# Fitting a helical minibinder to an acidic site on a lipocalin-like protein

The site studied here, on a lipocalin-like domain-containing protein from Flavobacteriaceae, is rich in aspartate and glutamate, with scattered hydrophobic side chains between them. Covering such a surface strips water from charged groups, a cost that a binder must repay through new interactions. The starting binder is a 63-residue chain with two helices joined by a loop.

Target sequence: MKKSRLFLGMVFAATLFVSCSDDDNDNDVEEPLDQSELILGEWNYISQTLNGEDIEFNDECQKENEYQIYTSDGVYNQTEFENITGNGCEQVASTVGTWSIEDSILNLNLGSDPEDHSALTILELSENTLKYQIKIDYDNDGVLDDYIGILSRRN

Starting binder: QEKEEIKEELKKVYVKVRAFLKRNYFKAQRASKKNRAAARIIYILFKLFREIFRYMFELLEKQ

Folding the sequences together gives this model.
């Protein structure tokens, strides 16, 4: 059952809370390895697991081309690809939202609905690796599953 | 030429219907934890739609 991964890879709901911090002593509020700086740029998927087991991408088109972009002005984009015809790899979606990081929680807001947010736990974030976790009912059985996505920086 | 234009329009339709189904899937999931039947139905419809659309596209290719 690979269709659930397509839905998971797309959208996690929205919230918008902006921390109001306006003092002059904010140059090191975040640690020197600031996750908000490390996450900037483009990321491709490497693998994904559900409850500790590898799950497949829909096809090689998705695996090789689907990407996420994080910009310094808080914009998030996920661009999805599918081989819908069997003869080529096509872009099939481009979802734009906002992102923020607080306490190793990556918050994504997709769309104008404040309930369209996702809170992903950052398990690893380095120059070339982004690994995060979210609890979601992936197979709609009423039990939360442990999804982990692993991405590498796009070069 | 005519065939390529039809293919392009079919791809545009696919993208629009895909976006509609995914948006409604997430709306159904948010509405209530108890109301997951609607989300499951939409998920099944999305899978069926994708397979049907790909089949129709393959028929067009085989002319």
């Amino acid at each position: 059952m690979k269709k659930s991964r397509l839905f998971l890879g797309m959208v996690f709901a929205a919230t918008l809370f902006v921390s109001c911090s306006d003092d002059d002593n904010d140059n090191d509020v975040e640690e020197p390895l600031d996750q908000s700086e490390l996450i900037l740029g483009e990321w491709n998927y490497i693998s994904q697991t559900l409850n500790g087991e590898d799950i497949e991408f829909n096809d090689e088109c998705q695996k090789e081309n689907e990407y996420q972009i994080y910009t310094s002005d808080g914009v998030y984009n996920q661009t999805e690809f599918e081989n819908i015809t069997g003869n080529g790899c096509e872009q099939v979606a481009s979802t734009v939202g906002t992102w923020s990081i607080e306490d190793s929680i990556l918050n994504l807001n997709l769309g104008s609905d404040p309930e369209d947010h996702s809170a992903l736990t950052i398990l690893e974030l380095s120059e070339n690796t982004l690994k995060y976790q979210i609890k979601i009912d992936y197979d709609n059985d009423g039990v939360l599953d442990d999804y982990i996505g692993i991405l590498s920086r796009r070069n | 030429q005519e065939k390529e234009e039809i293919k392009e329009e079919l791809k545009k339709v696919y993208v629009k219907v895909r976006a509609f189904l995914k948006r409604n899937y997430f709306k159904a999931q948010r509405a209530s934890k108890k109301n997951r039947a609607a989300a499951r139905i939409i998920y099944i419809l999305f899978k069926l739609f994708r397979e049907i659309f790909r089949y129709m596209f393959e028929l067009l290719e085989k002319q």

All structures and outcomes come from computation, with no experimental measurement behind them. Each mutant is compared with the parent, the best design up to that point. Residues belong to the binder unless marked as the target's.

## I44E

I44E, in helix 2, ranks about level with the starting design. It trades a hydrophobic side chain for an acid, but neither version docks reliably, so no contacts can be compared. The parent is unchanged.

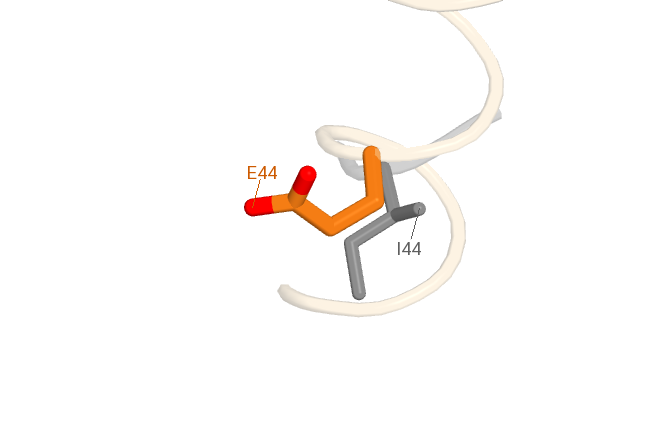
I44E, with the old side chain gray and the new one orange; target residues, blue in these close-ups, are too distant to appear. Throughout, dashed lines are the polar contacts of just the one model drawn; some don't hold up in repeat predictions, and the text doesn't count them.

## R18Y/Y43L/E61W

R18Y in helix 1, with Y43L/E61W in helix 2, is predicted to weaken binding. Two charges give way to aromatic rings, and a tyrosine becomes aliphatic. Losing a cation may be unhelpful against an acidic target, but both placements are uncertain and no mutation is isolated. The mutant is discarded.

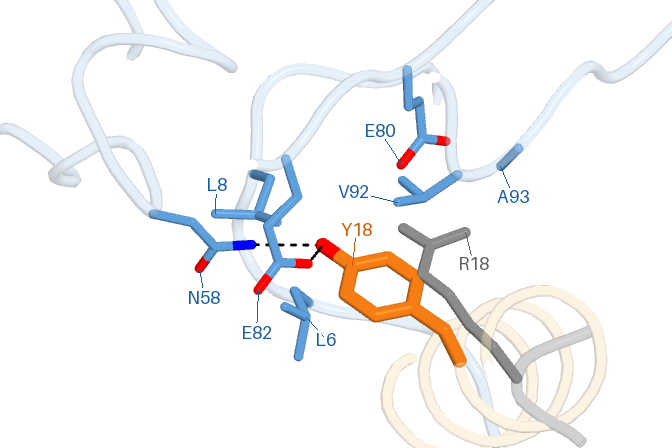
R18Y, shown with target residues including E80, E82 and V92.

## K22A/K47D/R54L

K22A in helix 1, with K47D/R54L in helix 2, ranks worse and is dropped. Three positive charges are removed and a negative one is added, which plausibly lessens attraction to the target. With the binding mode still unresolved, this inference rests on composition alone.

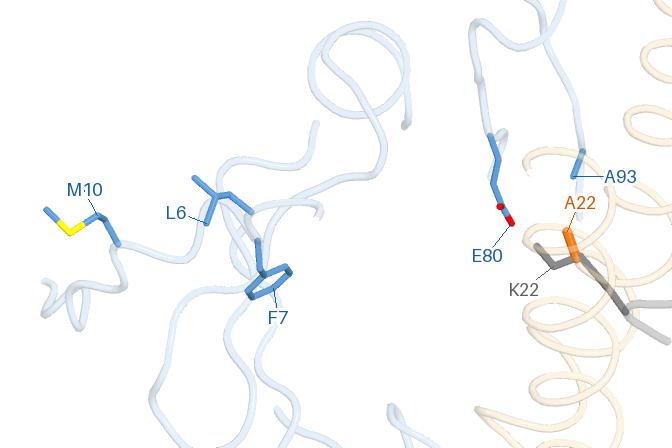
K22A, shown with target L6, F7, M10, E80 and A93.

## K22F

The predicted effect of K22F, in helix 1, is negative. Neither form has dependable contacts to explain it, but the single mutation shows that a flexible cation is preferred here to an aromatic ring. K22 stays.

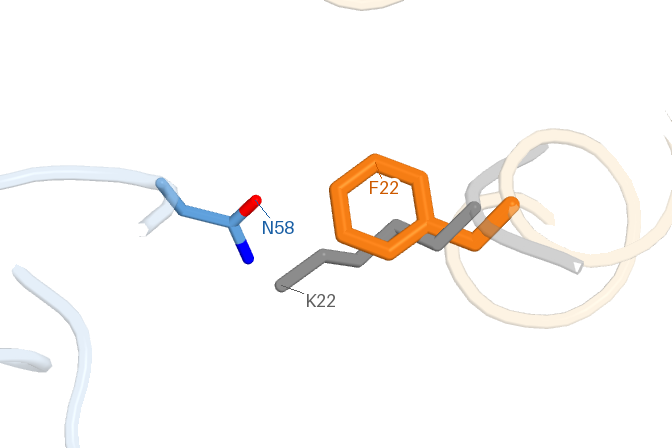
K22F, shown with target N58.

## K7R

K7R, early in helix 1, is predicted to strengthen binding. The parent has no settled position on the target, whereas the mutant docks with R7 against target T85. Charge is conserved, so arginine's broader, flat guanidinium group may provide a better surface against this loop, although so small a contact hardly explains the whole change. This mutant becomes the parent.

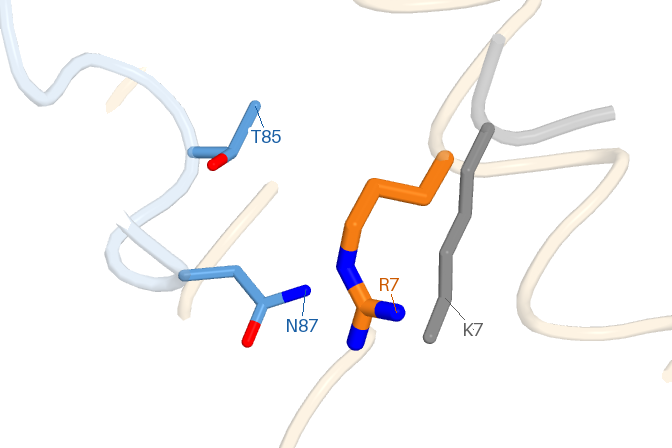
K7R, shown with target T85 and N87.

## F26L/R30Q/F57K

With F26L/R30Q in helix 1 and F57K in helix 2, predicted binding is much weaker. In the parent, F26 has no consistent partner, R30 forms a salt bridge with target D116, and F57 rests against target I84 and T85. The mutant no longer docks reliably. Losing the ion pair, the aromatic packing or both could be responsible, and all three mutations are rejected.

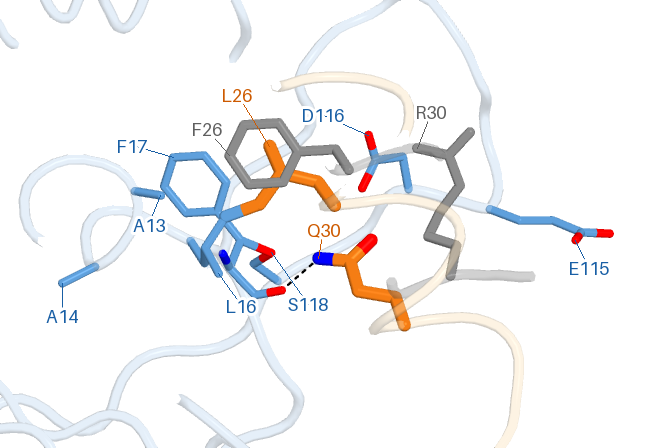
R30Q and F26L, shown with target residues including L16, F17, E115 and D116.

## F26K

F26K, in helix 1, leaves predicted binding essentially unchanged. Unlike the phenylalanine, K26 engages the target, touching its L16 and pairing with its D116. Elsewhere, Y14 gains contact with target E82 while Y43 loses target F7. An added salt bridge is thus no guarantee of improvement, perhaps because it only repays the cost of desolvation. The parent is retained.

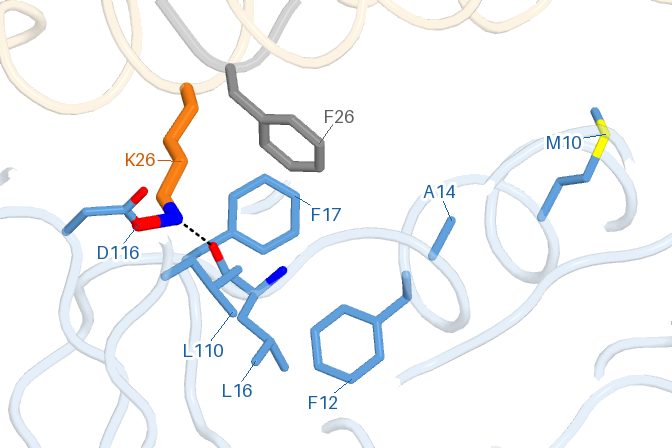
F26K, shown with target residues including L16, L110 and D116.

## Q29E

Q29E, in helix 1, ranks about the same as the parent. Q29 only grazes target Y138, and E29 has no lasting contact. The binder repositions, bringing loop residue R36 against target Y138. The extra acid seems tolerated because it stays disengaged, and it is not adopted.

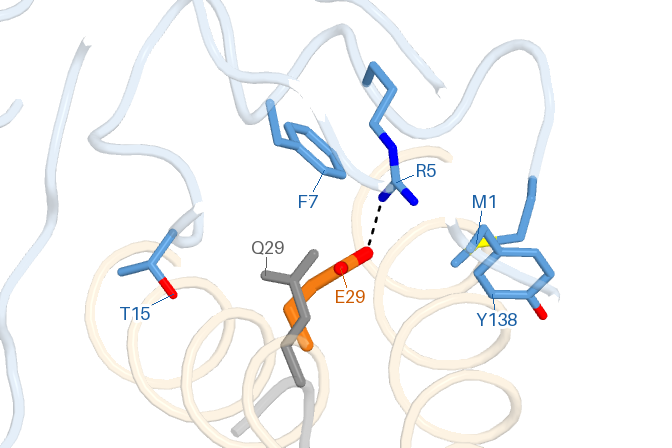
Q29E, shown with target residues including F7, T15 and Y138.

## R18V/K22L/R36V

R18V/K22L in helix 1, with R36V in the loop, is expected to reduce affinity sharply. The parent's R18 forms salt bridges with target E80 and E82 and lies against target V92. K22 also pairs with target E80, and R36 contacts target N140.

Aliphatic replacements cannot compensate these carboxylates, and the mutant has no well-defined binding mode. The result agrees with the earlier losses involving positions 18 and 22, though R36V may contribute. The parent stands.

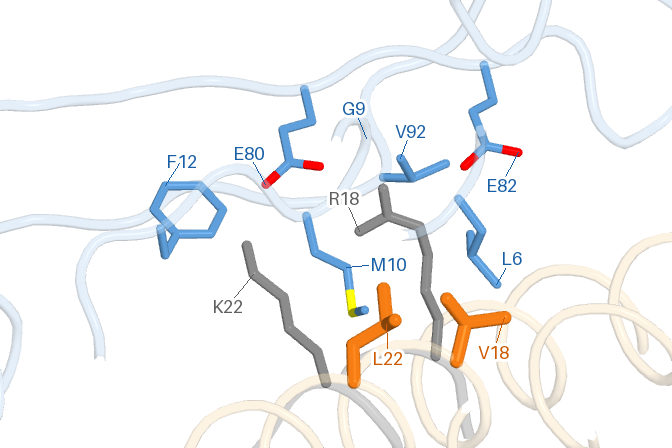
R18V and K22L, shown with target residues including E80, E82 and V92.

## Q29I

The predicted effect of Q29I, in helix 1, is positive. Like glutamine, isoleucine only brushes target Y138, so its direct contact explains little. The binder moves, placing K33 against target D139 and R36 against target Y138, while K11 leaves target T85 and R30 loses its salt bridge with target D116. A nonpolar residue may suit this arrangement better than glutamine or glutamate does. Q29I is carried forward.

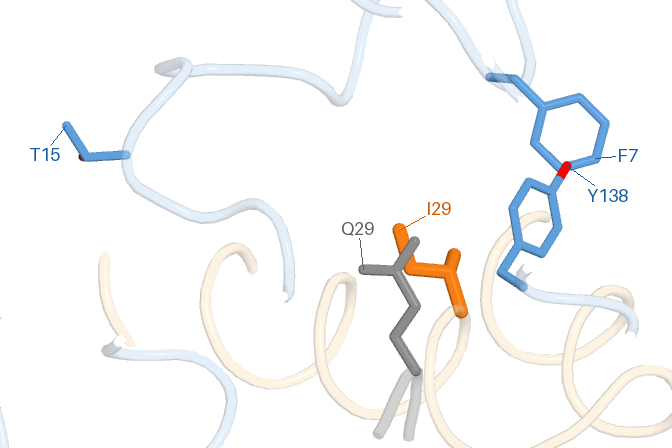
Q29I, shown with target F7, T15 and Y138.

## F26Q/R30N/R40K

F26Q/R30N in helix 1, with R40K in helix 2, ranks better. In the current parent, these positions all lean on the target's hydrophobic N-terminal segment: F26 on L16 and F17, R30 on F17 and V18, and R40 on F7. Those contacts disappear. Q26 lightly touches target T15, L110, E115 and D116, and K40 has no regular partner.

N30 preserves arginine's packing against target E115 and its hydrogen bond to that residue's backbone, while K27 gains a salt bridge with target D113. Closer engagement of this acidic stretch may underlie the gain, but no mutation can be credited alone. All three enter the parent.

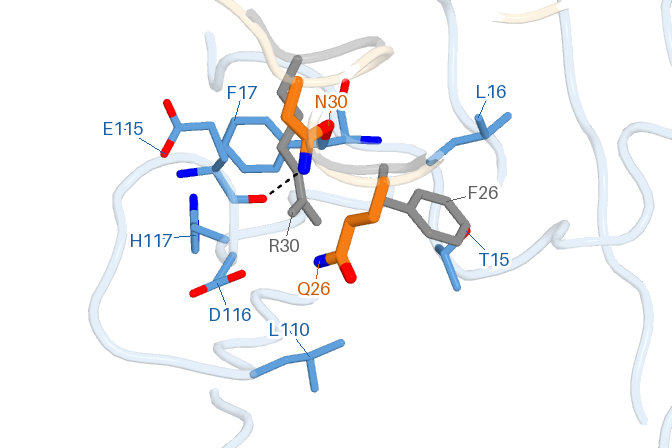
R30N and F26Q, shown with target residues including L16, F17, E115 and D116.

## N30M/N35V/R36F

N30M, at the end of helix 1, with N35V/R36F in the loop, has a strongly negative predicted effect. N35 has no stable contact to lose, but N30 hydrogen-bonds to the backbone of target E115, and R36 touches target Y138 and pairs with target D145. The hydrophobic replacements cannot reproduce those polar interactions, which may be why docking becomes uncertain. None is kept.

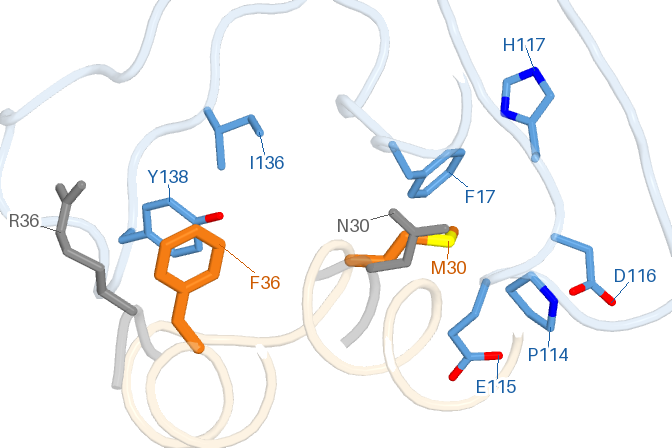
N30M and R36F, shown with target residues including E115, D116 and Y138.

## F57W

F57W, in helix 2, ranks far worse. F57 sits against target I84 and T85, whereas tryptophan retains only the threonine contact. The binder is displaced, separating R7 from target T85 and F46 from target N58, and breaking the salt bridge between R50 and target D59.

New contacts, of K22 with target E80, F53 with target I84 and R54 with the backbone of target N83, do not compensate. The indole is probably too bulky for this spot, and F57 remains.

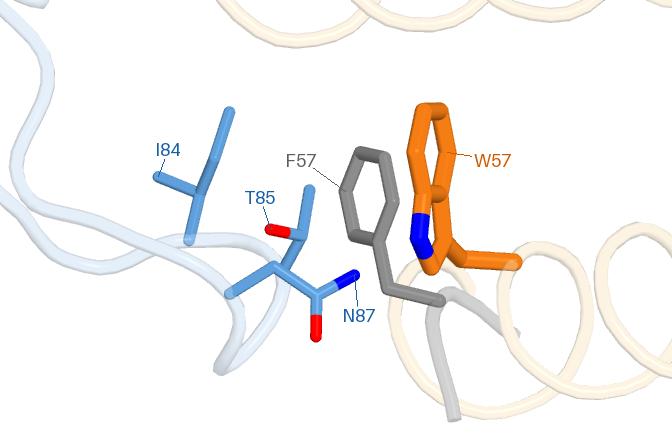
F57W, shown with target I84, T85 and N87.

## N30D/A39V

Predicted binding is far weaker with N30D in helix 1 and A39V in helix 2. Neither alanine nor valine at 39 contacts the target consistently, but D30 loses asparagine's hold on target E115. Aspartate has nearly the same shape, yet lacks the amide hydrogen-bond donor and brings negative charge to an acidic patch.

As the binder shifts, K27 loses target D113 and F46 loses target N58, although R54 reaches the backbone of target N83. N30D is the likelier cause, but A39V cannot be excluded. Both are discarded.

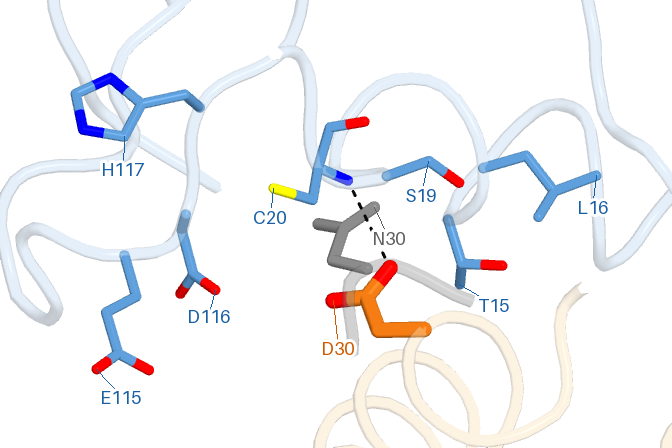
N30D, shown with target residues including E115, D116 and H117.

## Q26I

Q26I, in helix 1, is expected to enhance affinity. Glutamine's glancing contacts give way to packing against target L110, a natural partner for a branched hydrocarbon. N30 also gains a hydrogen bond to the backbone of target H117, while F46 moves off target N58. A better local fit plausibly accounts for the result, and this mutant becomes the parent.

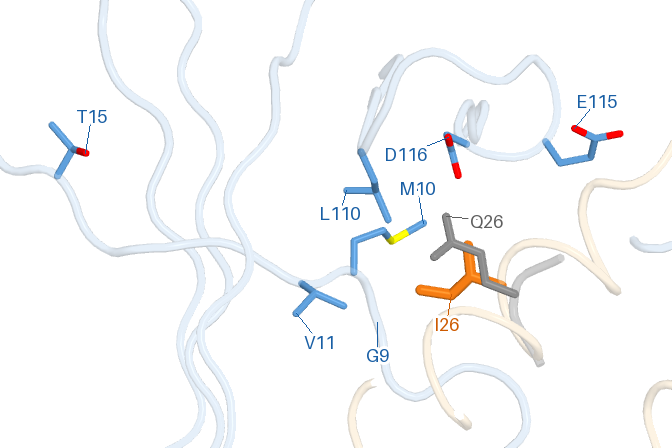
Q26I, shown with target residues including L110, E115 and D116.

## A38S/F46M

A38S in the loop, with F46M in helix 2, ranks better. A38 has no persistent contact, whereas S38 lies against target D139 and N140. F46 only skims target N58, and M46 is disengaged.

The binder resettles, with Y25 against target Y138, the R36 backbone hydrogen-bonded to target N140, and the A39 backbone bonded to that of target Y138. K34 and R36 give up their packing with that tyrosine, and K11 loses a contact with target T85. A small polar residue may help the two loops meet, though the mutations are not tested separately. Both are adopted.

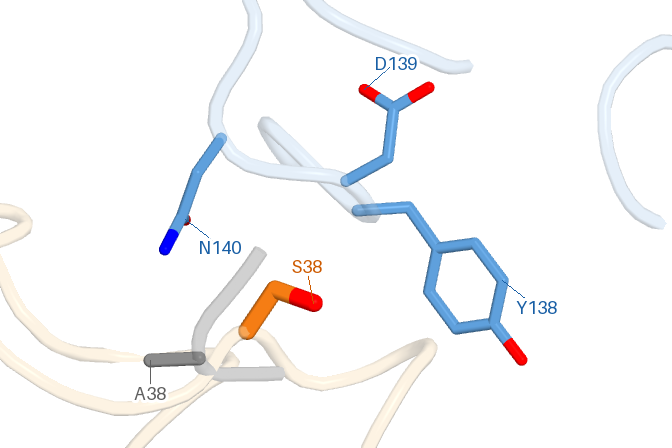
A38S, shown with target Y138, D139 and N140.

## I26Q/Y43K

I26Q in helix 1, with Y43K in helix 2, has a neutral predicted effect. Position 26 goes from packing against target L110 to faint contact with target L110 and E115. Position 43 leaves target I55 and just reaches target Y138. Since isoleucine earlier outranked glutamine, the added cation may offset a loss, or that preference may depend on context. The parent is kept.

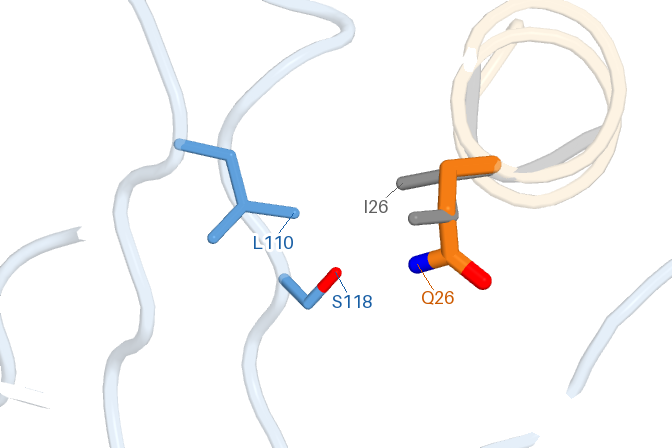
I26Q, shown with target L110 and S118.

## The resulting design

The best design overall carries K7R/F26I/Q29I/R30N/A38S/R40K/F46M. It ranks far better than the starting binder, and its interface is predicted with confidence.

Final binder: QEKEEIREELKKVYVKVRAFLKRNYIKAINASKKNRASAKIIYILMKLFREIFRYMFELLEKQ

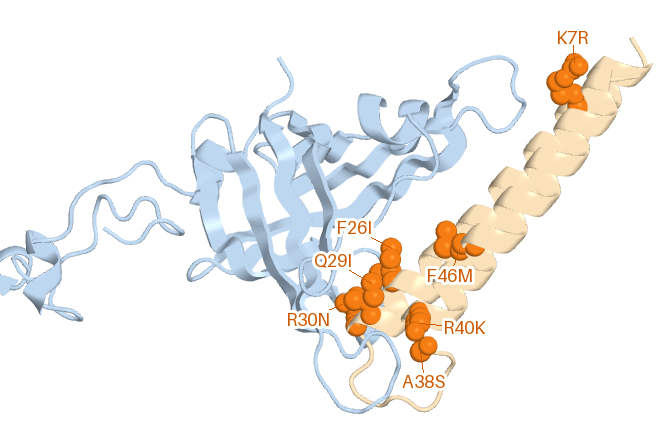
The complete complex, with the target pale blue, the binder pale orange and side chains that differ from the start as orange spheres.

## What the predictions favor at this site

The predictions favor long cations facing the target's acids. R18 and K22 engage target E80, with R18 and R50 sharing target E82. K11 pairs with target E90, K27 with target D113 and D116, and R50 also with target D59. Of these, only K22 is tested alone.

Hydrophobic contacts appear to need a matched size: phenylalanine at 57 against target I84 and T85, and isoleucines at 26 and 29 against target L110 and I136. Arginine is preferred to lysine at 7, beside target T85.

Neutral polar groups complete the modelled interface. N30 hydrogen-bonds to target S118 and the backbones of target E115 and H117. Around a small serine at 38, the backbones of R36, A39 and K40 bond to target Y138 or N140.

The changes to avoid are tryptophan at 57, phenylalanine at 22 and, on the evidence of combined mutations, stripping the basic residues or placing an acidic or hydrophobic side chain at 30.